# Minibinder variants against a halobacterial zinc peptidase

The target is a Zn peptidase from Halobacteria, or possibly one domain of it.

Target sequence: MFDISQTDGEPLPDLDTEATGDAGDLVGQLTDASDELGVTVQIIPTDEWTHGEAKGICEQLSLVDMQPRVEIRDRDRENDADLARTLIHEYAHALLHFDVDDDTETERSKREVEAEAVAYVVGRYCGLDTSGSAFYLAVWESDDPEVVRERLGRISTSAQEVIDTLEARE

Starting binder: RRYLYELLSEIKNMTPENFEKEYNRVADKLEKVLEKRKNGEPIPEDEAPTDYEKIILFLKQLDKTVEYLKYKVEKRKQ

Co-folded model of the target and the binder:
């Protein structure tokens, strides 16, 4: 059985976790908003893709490039709703997980939950069906309401930043 | 985790009405736990939220966040 909570890449081909719905021009809108969100974005053709099965990746370069870099695998005839979800997920890493030193399996899993939750919120706001998001697979470590509230606060703030940027550009 | 897959499938397939009923049950349970914590009482393990209940709580909070952000944007446009 896979440990889904560890994947930055895509190890879950058989679970129906993809976002669905009418994305409209959402991928374009998200891409156009990247500089305002402080992110460098590149959509890379499948035949040039070097990150295996991953749908997207967020790279945080430390010294020369201050902006996080998001790379999204361009898969022609792919589900545009899920492409938008993937882009939002990687934007969340850029917004929330910049300059992270703790690379333990547990901490990576928590970061994935936060990124998926942001994608869930923004996707739902934009009219997508993101009910299949893999963030559901994570389990809270704490029953402490303050810990839960802090995590939800981070998610809400990041989702708001993405949404506000999209809304300002319309 | 295979067990977590089963929980998520169960929750994903709930009707909105059944989801709200489960949320209300879990919210009432959580309120009692928080009252005990406020009073300094120990929380028995069988009274703490289960993994299933934590997922219900989390999803409800995310859905509330969506509605709040929609409301906030709509108010700003008026």
């Amino acid at each position: 059985m896979f440990d889904i909570s560890q994947t930055d890449g895509e190890p879950l081909p058989d679970l129906d976790t993809e976002a669905t719905g009418d994305a409209g021009d959402l991928v374009g809108q998200l891409t156009d908003a990247s500089d305002e969100l402080g992110v460098t974005v590149q959509i890379i053709p499948t035949d040039e893709w070097t990150h295996g099965e991953a749908k997207g990746i967020c790279e945080q370069l430390s010294l020369v490039d201050m902006q996080p870099r998001v790379e999204i695998r361009d898969r022609d005839r792919e589900n545009d709703a899920d492409l938008a979800r993937t882009l939002i997920h990687e934007y969340a890493h850029a917004l929330l997980h910049f300059d992270v030193d703790d690379d333990t399996e547990t901490e990576r899993s928590k970061r994935e939950v936060e990124a998926e939750a942001v994608a869930y919120v923004v996707g739902r706001y934009c009219g997508l069906d993101t009910s299949g998001s893999a963030f559901y697979l994570a389990v809270w470590e704490s029953d402490d309401p303050e810990v839960v509230r802090e995590r939800l606060g981070r998610i809400s703030t990041s989702a708001q930043e993405v949404i506000d940027t999209l809304e300002a550009r319309e | 985790r295979r067990y977590l897959y089963e929980l998520l499938s169960e929750i994903k397939n709930m009707t909105p009405e059944n989801f709200e009923k489960e949320y209300n049950r879990v919210a009432d349970k959580l309120e009692k736990v928080l009252e005990k914590r406020k009073n300094g009482e120990p929380i028995p393990e069988d009274e703490a939220p289960t993994d299933y209940e934590k997922i219900i709580l989390f999803l409800k909070q995310l859905d509330k966040t969506v509605e709040y952000l929609k409301y906030k944007v709509e108010k700003r446009k008026q």

All structures and binding effects here are model predictions, so experiments might show something different.

## Variant 1

Arg37Ile + Ala48Val + Leu62Ile is predicted to reduce binding greatly relative to the starting design, which remains the reference. Binder Leu62 sits on helix 3 against target Ala117, Tyr120 and Val121, while binder Arg37 and Ala48 only graze the acidic loop around target Asp143. The variant has no reliable placement. Isoleucine branches closer to the backbone and may fit poorly at 62, but any of the mutations could be responsible.

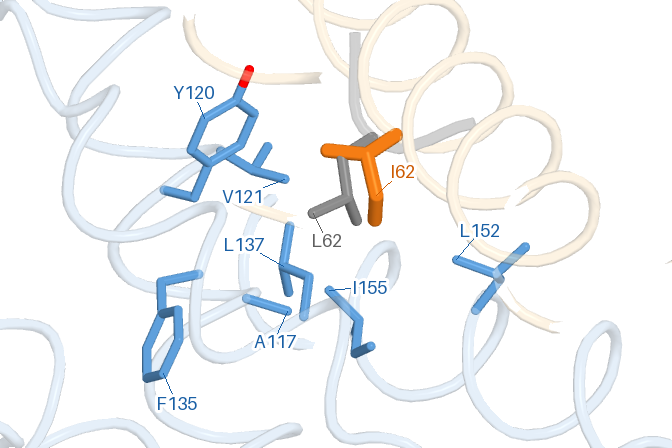
Leu62Ile near target Ala117, Tyr120 and Val121, with the old side chain gray, the new one orange and target residues blue. The close-ups each come from a single predicted structure, whose polar contacts are dashed; a bond that most other predictions lack is treated as absent in the text.

## Variant 2

Predicted outcome for Glu6Met + Asp51Asn: a gain of affinity. Neither position holds a steady contact before or after. Elsewhere, binder Lys12 gains packing on target Gly132, and binder Leu34 leaves target Pro145. Both mutations remove a negative charge, which may suit this acidic target. The pair is carried forward as the new reference.

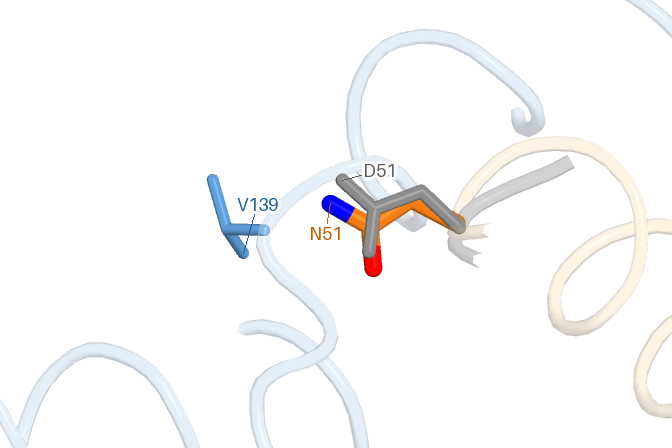
Asp51Asn beside target Val139.

## Variant 3

Tyr52Glu + Ile55Ala + Leu59Gln binds tighter than the reference in the prediction. On helix 3, position 55 trades target Ala138 for Phe135, Gln59 keeps leucine's packing on target Tyr120, and position 52 stays out of contact.

The binder shifts, and its helix 1 residues Leu4, Leu7 and Leu8 gain target Trp140, Phe135 and Thr17, respectively. The small alanine may make room for this hydrophobic packing, though its effect is not isolated. This variant becomes the reference.

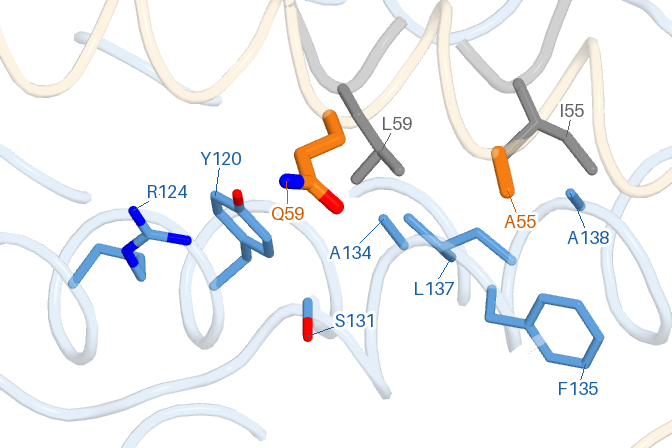
Leu59Gln and Ile55Ala near target Tyr120, Phe135 and Ala138.

## Variant 4

For Lys29Gln + Glu35Ile + Pro49Leu, we'd expect weaker binding than the reference's. Pro49, in a binder loop, rests on target Pro145, and leucine loses that contact. Binder Lys54 also loses its hydrogen bond to target Ala138. The rigid proline may help position helix 3, although the helix 2 mutations, both out of contact, could contribute. The reference stays.

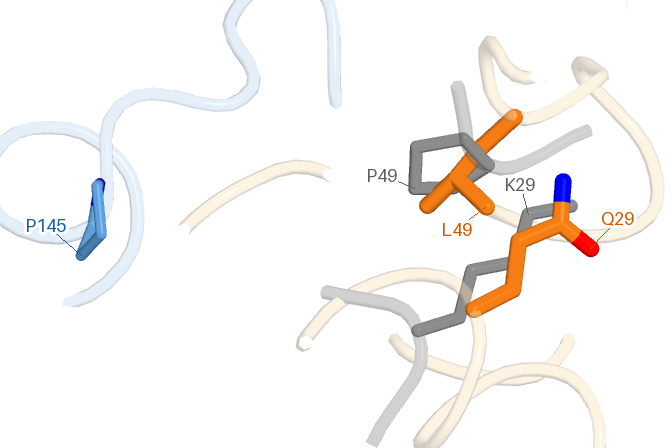
Pro49Leu and Lys29Gln, with target Pro145.

## Variant 5

Tyr3Phe + Glu35Ile is predicted to reduce binding sharply and is dropped. Neither site steadily touches the target in either design, yet helix 1 loses the packing gained in variant 3. Direct contacts do not explain why.

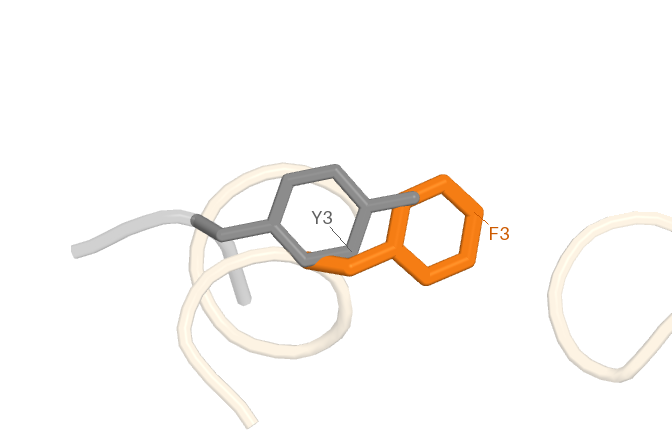
Tyr3Phe, with no target residue close enough to draw.

## Variant 6

Predicted outcome for Met14Ile + Tyr23Arg + Glu35Ile: a large loss of affinity. None of these sites makes a steady contact before or after. The binder nevertheless moves, bringing its Phe58 onto target Ala117, Trp140 and Leu152 and taking its Leu8 off target Phe135. The effect appears indirect, and the reference is unchanged.

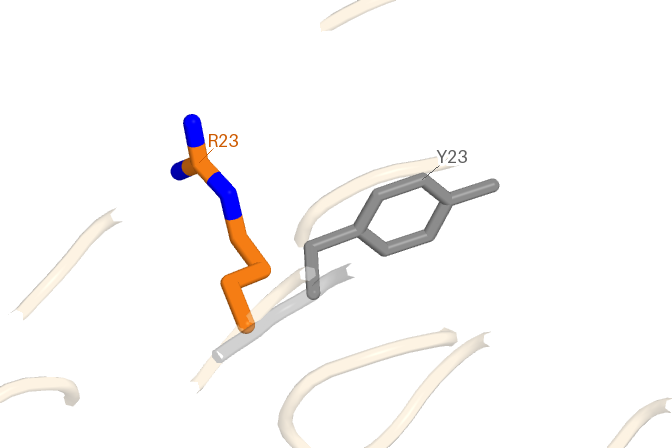
Tyr23Arg, with the old binder laid onto the new pose and no target residue nearby.

## Variant 7

Tyr23Arg + Lys54Val binds far more weakly than the reference in the model and is discarded. Binder Lys54 hydrogen-bonds to the backbone of target Ala138 and Ser142 and packs on Ala138 and Pro145. Valine, short and lacking an amino group, keeps none of this, and the binder shifts. Arg23 makes no steady contact, but it also appears in variant 6 and may share the blame.

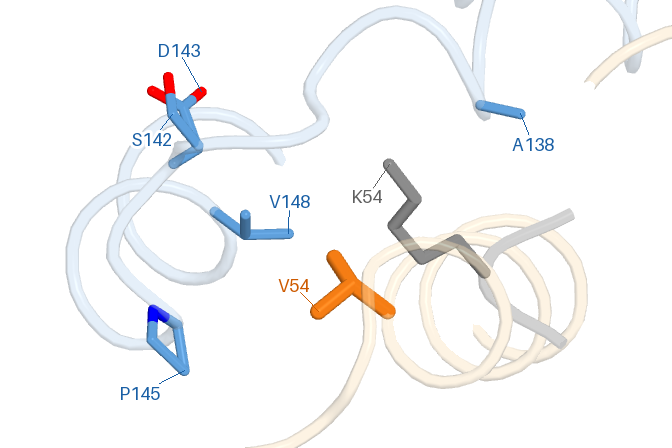
Lys54Val near target Ala138, Ser142 and Pro145.

## Variant 8

For Gln61Tyr + Val73Leu + Arg76Lys, we'd expect much weaker binding, so the reference stands. All lie on helix 3. Tyr61 meets target Leu152 instead of Val148, and Leu73 adds target Glu167 to its Tyr125 contact. Lys76 only brushes target Asp164, where arginine forms a salt bridge. The shorter lysine and bulkier tyrosine are both plausible causes, and the binder shifts.

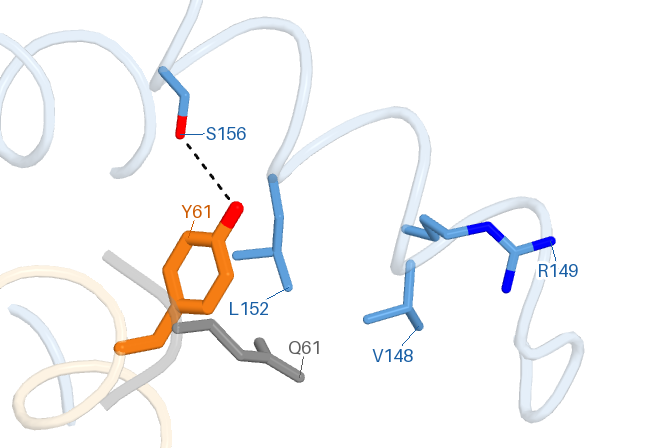
Gln61Tyr near target Val148 and Leu152.

## Variant 9

Glu17Asp + Tyr23Arg is predicted to reduce binding greatly and is not kept. These helix 2 sites have no steady target contact, yet the binder moves and its Leu7, Leu8 and Leu30 lose packing. Since Glu17Asp is conservative, suspicion falls on the recurring Tyr23Arg.

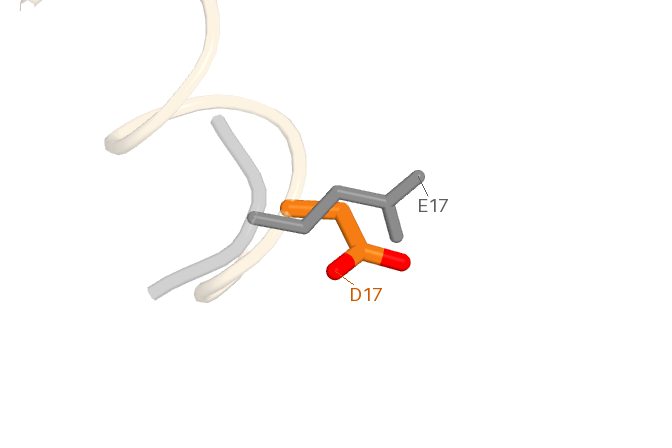
Glu17Asp, with the old binder laid onto the new pose and no target residue nearby.

## Variant 10

Predicted outcome for Tyr23Arg + Glu35Ile: a large loss of affinity, leaving the reference in place. Again, neither site holds a target contact. Binder Gln59 gains a hydrogen bond to target Tyr120, but binder Leu4, Leu8 and Leu30 lose packing. Tyr23 may support the binder's own fold, which a charged arginine could disturb.

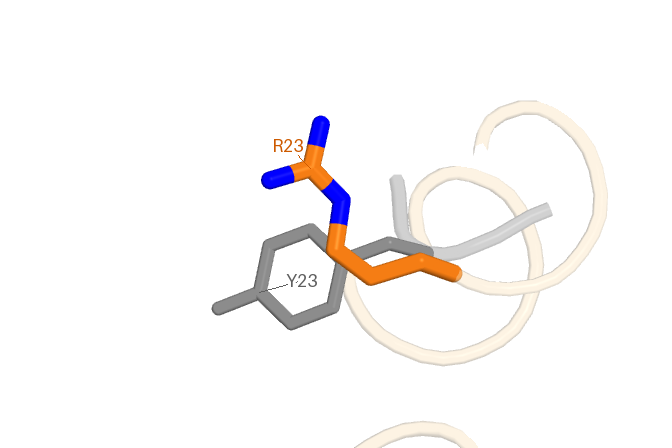
Tyr23Arg, with no target residue close enough to draw.

## Variant 11

Ala55Leu + Gln59Thr + Tyr68Lys is modelled as binding far more weakly and is set aside. Leu55 lies against target Ala134 and Leu137 instead of Phe135. The shorter Thr59 hardly reaches target Tyr120, and Lys68 loses tyrosine's light touch on target Ser156. Helix 1 also loses contacts, consistent with a need for a small residue at 55.

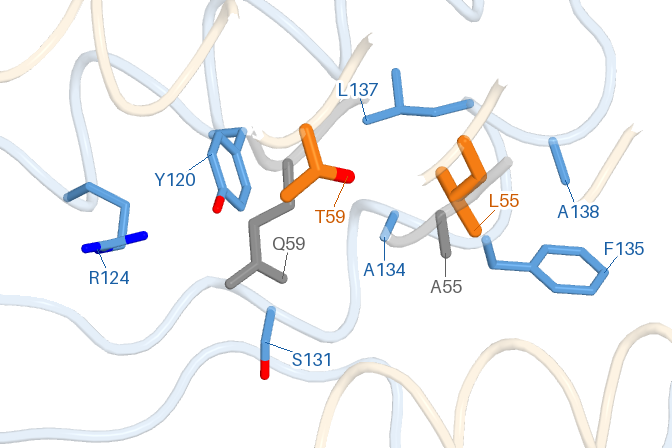
Ala55Leu and Gln59Thr near target Tyr120, Ala134, Phe135 and Leu137.

## Variant 12

For Tyr23Arg + Lys29Gln, we'd expect much weaker binding than the reference's. Neither original residue has a steady contact, and afterward Arg23 merely grazes target Ser131. The binder shifts and helix 1 loses packing, again suggesting an indirect effect. Neither mutation is kept.

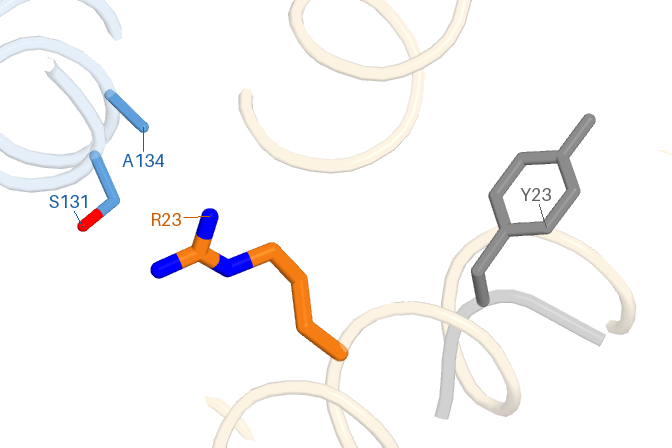
Tyr23Arg near target Ser131 and Ala134, with the old binder laid onto the new pose.

## Variant 13

Lys54Val + Gln59Leu + Leu69Phe is predicted to reduce binding sharply and is dropped. Phe69 keeps leucine's contacts with target Ala159, Gln160 and Ile163 and adds Val121 and Tyr125. However, the binder moves, and its Leu59 leaves target Tyr120 for Ala134. Val54 touches target Val148 but lacks lysine's hydrogen bonds. As in variant 7, their loss may matter, and the extra packing does not compensate.

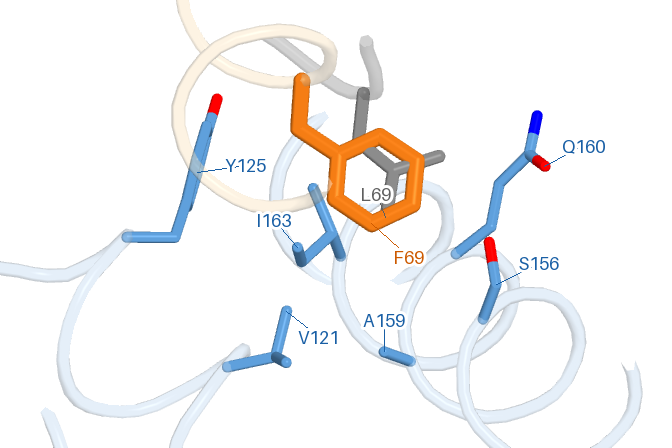
Leu69Phe among target Val121, Tyr125, Ala159, Gln160 and Ile163.

## Variant 14

Predicted outcome for Leu8Trp + Ile11Leu + Ala55Asn: a large loss of affinity. In the reference, all these positions pack on target Phe135. As the binder shifts, Trp8 and Leu11 lose contact, while Asn55 hydrogen-bonds to the backbone of target Ser133 and Phe135. The added bulk probably disrupts a snug nonpolar cluster around the ring. The reference stays.

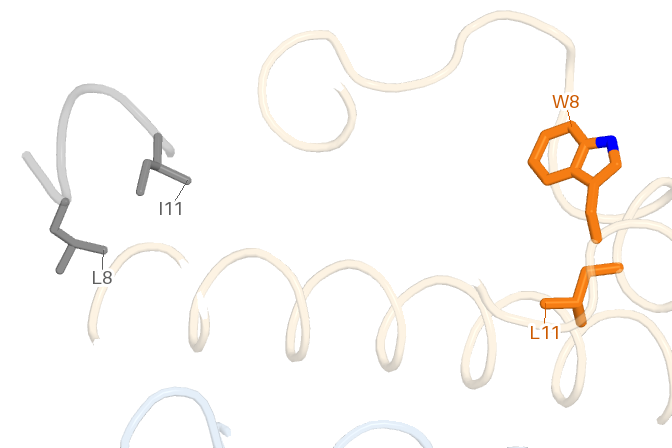
Leu8Trp and Ile11Leu, with the old binder laid onto the new pose and no target residue nearby.

## Variant 15

Arg1Met + Tyr5Ile + Lys70Trp binds far more weakly in the prediction and is discarded. Position 1 stays out of contact, and Ile5 packs on target Asp16, which tyrosine only skims. Trp70 keeps the packing on target Tyr125 and adds a hydrogen bond to its backbone. These contacts do not explain the loss, though removing positive charges may hurt against an acidic target.

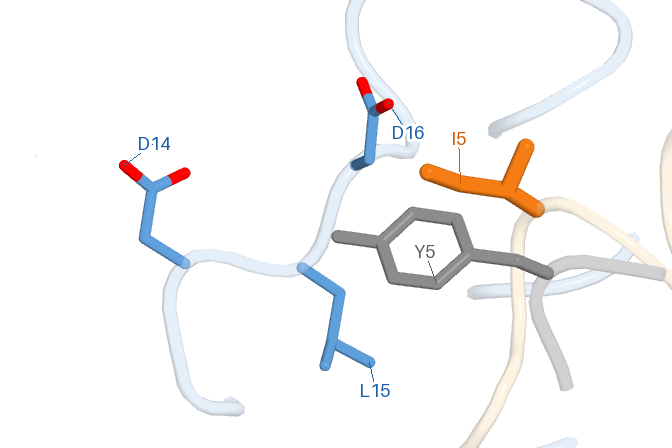
Tyr5Ile beside target Asp14, Leu15 and Asp16.

## Variant 16

For Arg2Lys + Tyr23Arg, we'd expect much weaker binding, so the reference stands. Neither site has a steady contact, but the binder moves and its Leu7, Leu8 and Leu30 lose packing. Arg2Lys preserves the charge, making Tyr23Arg the likelier cause, although it is never tested alone.

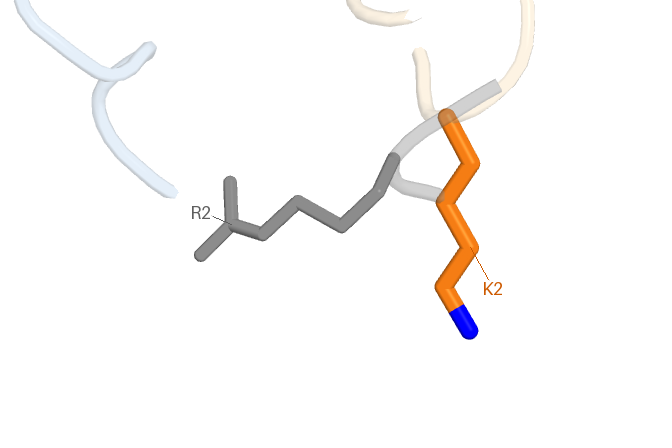
Arg2Lys, with the old binder laid onto the new pose and no target residue nearby.

## Variant 17

Leu30Lys + Lys70Trp + Lys72His is predicted to reduce binding greatly and is not kept. Binder Leu30 packs on target Pro145, whereas lysine only skims the stretch from Asp143 to Glu146, despite its complementary charge. His72 loses lysine's hydrogen bond to target Gln160, and Trp70 adds target Arg124 to its Tyr125 contact. The lost contacts plausibly outweigh this gain.

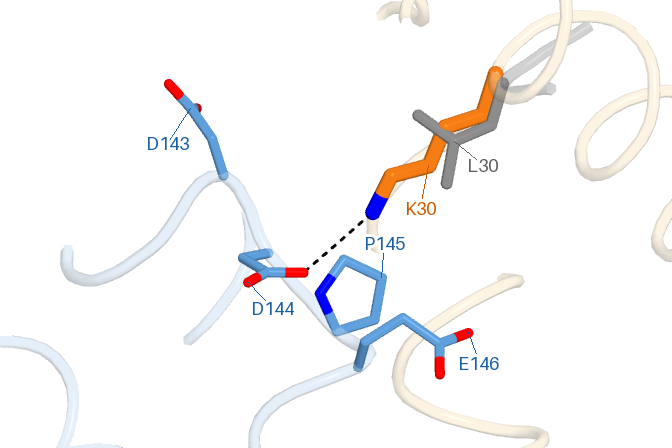
Leu30Lys beside target Asp143, Asp144, Pro145 and Glu146.

## Final design and what the target favors

The best design is variant 3, carrying Glu6Met + Asp51Asn + Tyr52Glu + Ile55Ala + Leu59Gln. It has a confidently modelled interface and is predicted to bind far better than the start.

Final binder: RRYLYMLLSEIKNMTPENFEKEYNRVADKLEKVLEKRKNGEPIPEDEAPTNEEKAILFQKQLDKTVEYLKYKVEKRKQ

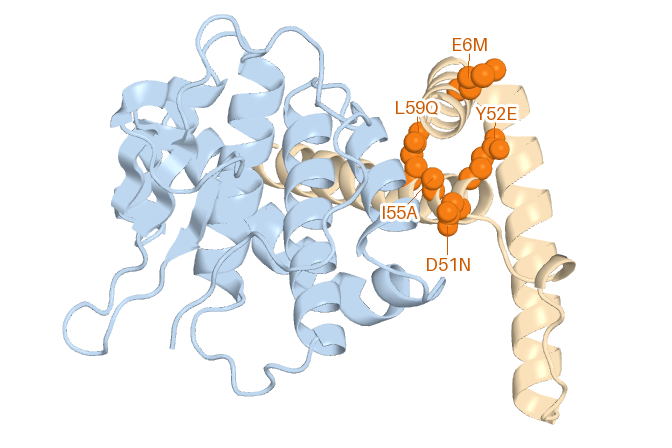
The final complex, with the target pale blue, the binder pale orange and side chains that differ from the start as orange spheres.

The predictions favor a hydrophobic face on helix 3. Binder Phe58 sits among target Leu137, Ala138, Pro145, Val147 and Val148, and binder Leu62, Val66 and Leu69 follow the surface from target Ala117 to Ile163. Target Phe135 favors aliphatic residues at binder positions 4, 7, 8 and 11, with a small alanine at 55. Binder Leu30 and Pro49 cover target Pro145.

The polar contacts mostly use long side chains. Binder Lys54 hydrogen-bonds to the target backbone, and Lys72 to target Gln160. Binder Asp63, Arg76 and Lys77 form salt bridges with target Arg124, Asp164 and Glu167, respectively.

Since every variant combines mutations, individual effects remain inferences. The predictions argue against added bulk at binder positions 8 and 55, shortening Lys54 or Arg76, and placing a charge at 30. They also disfavor every variant containing Tyr23Arg or Glu35Ile, even though neither site holds a steady target contact.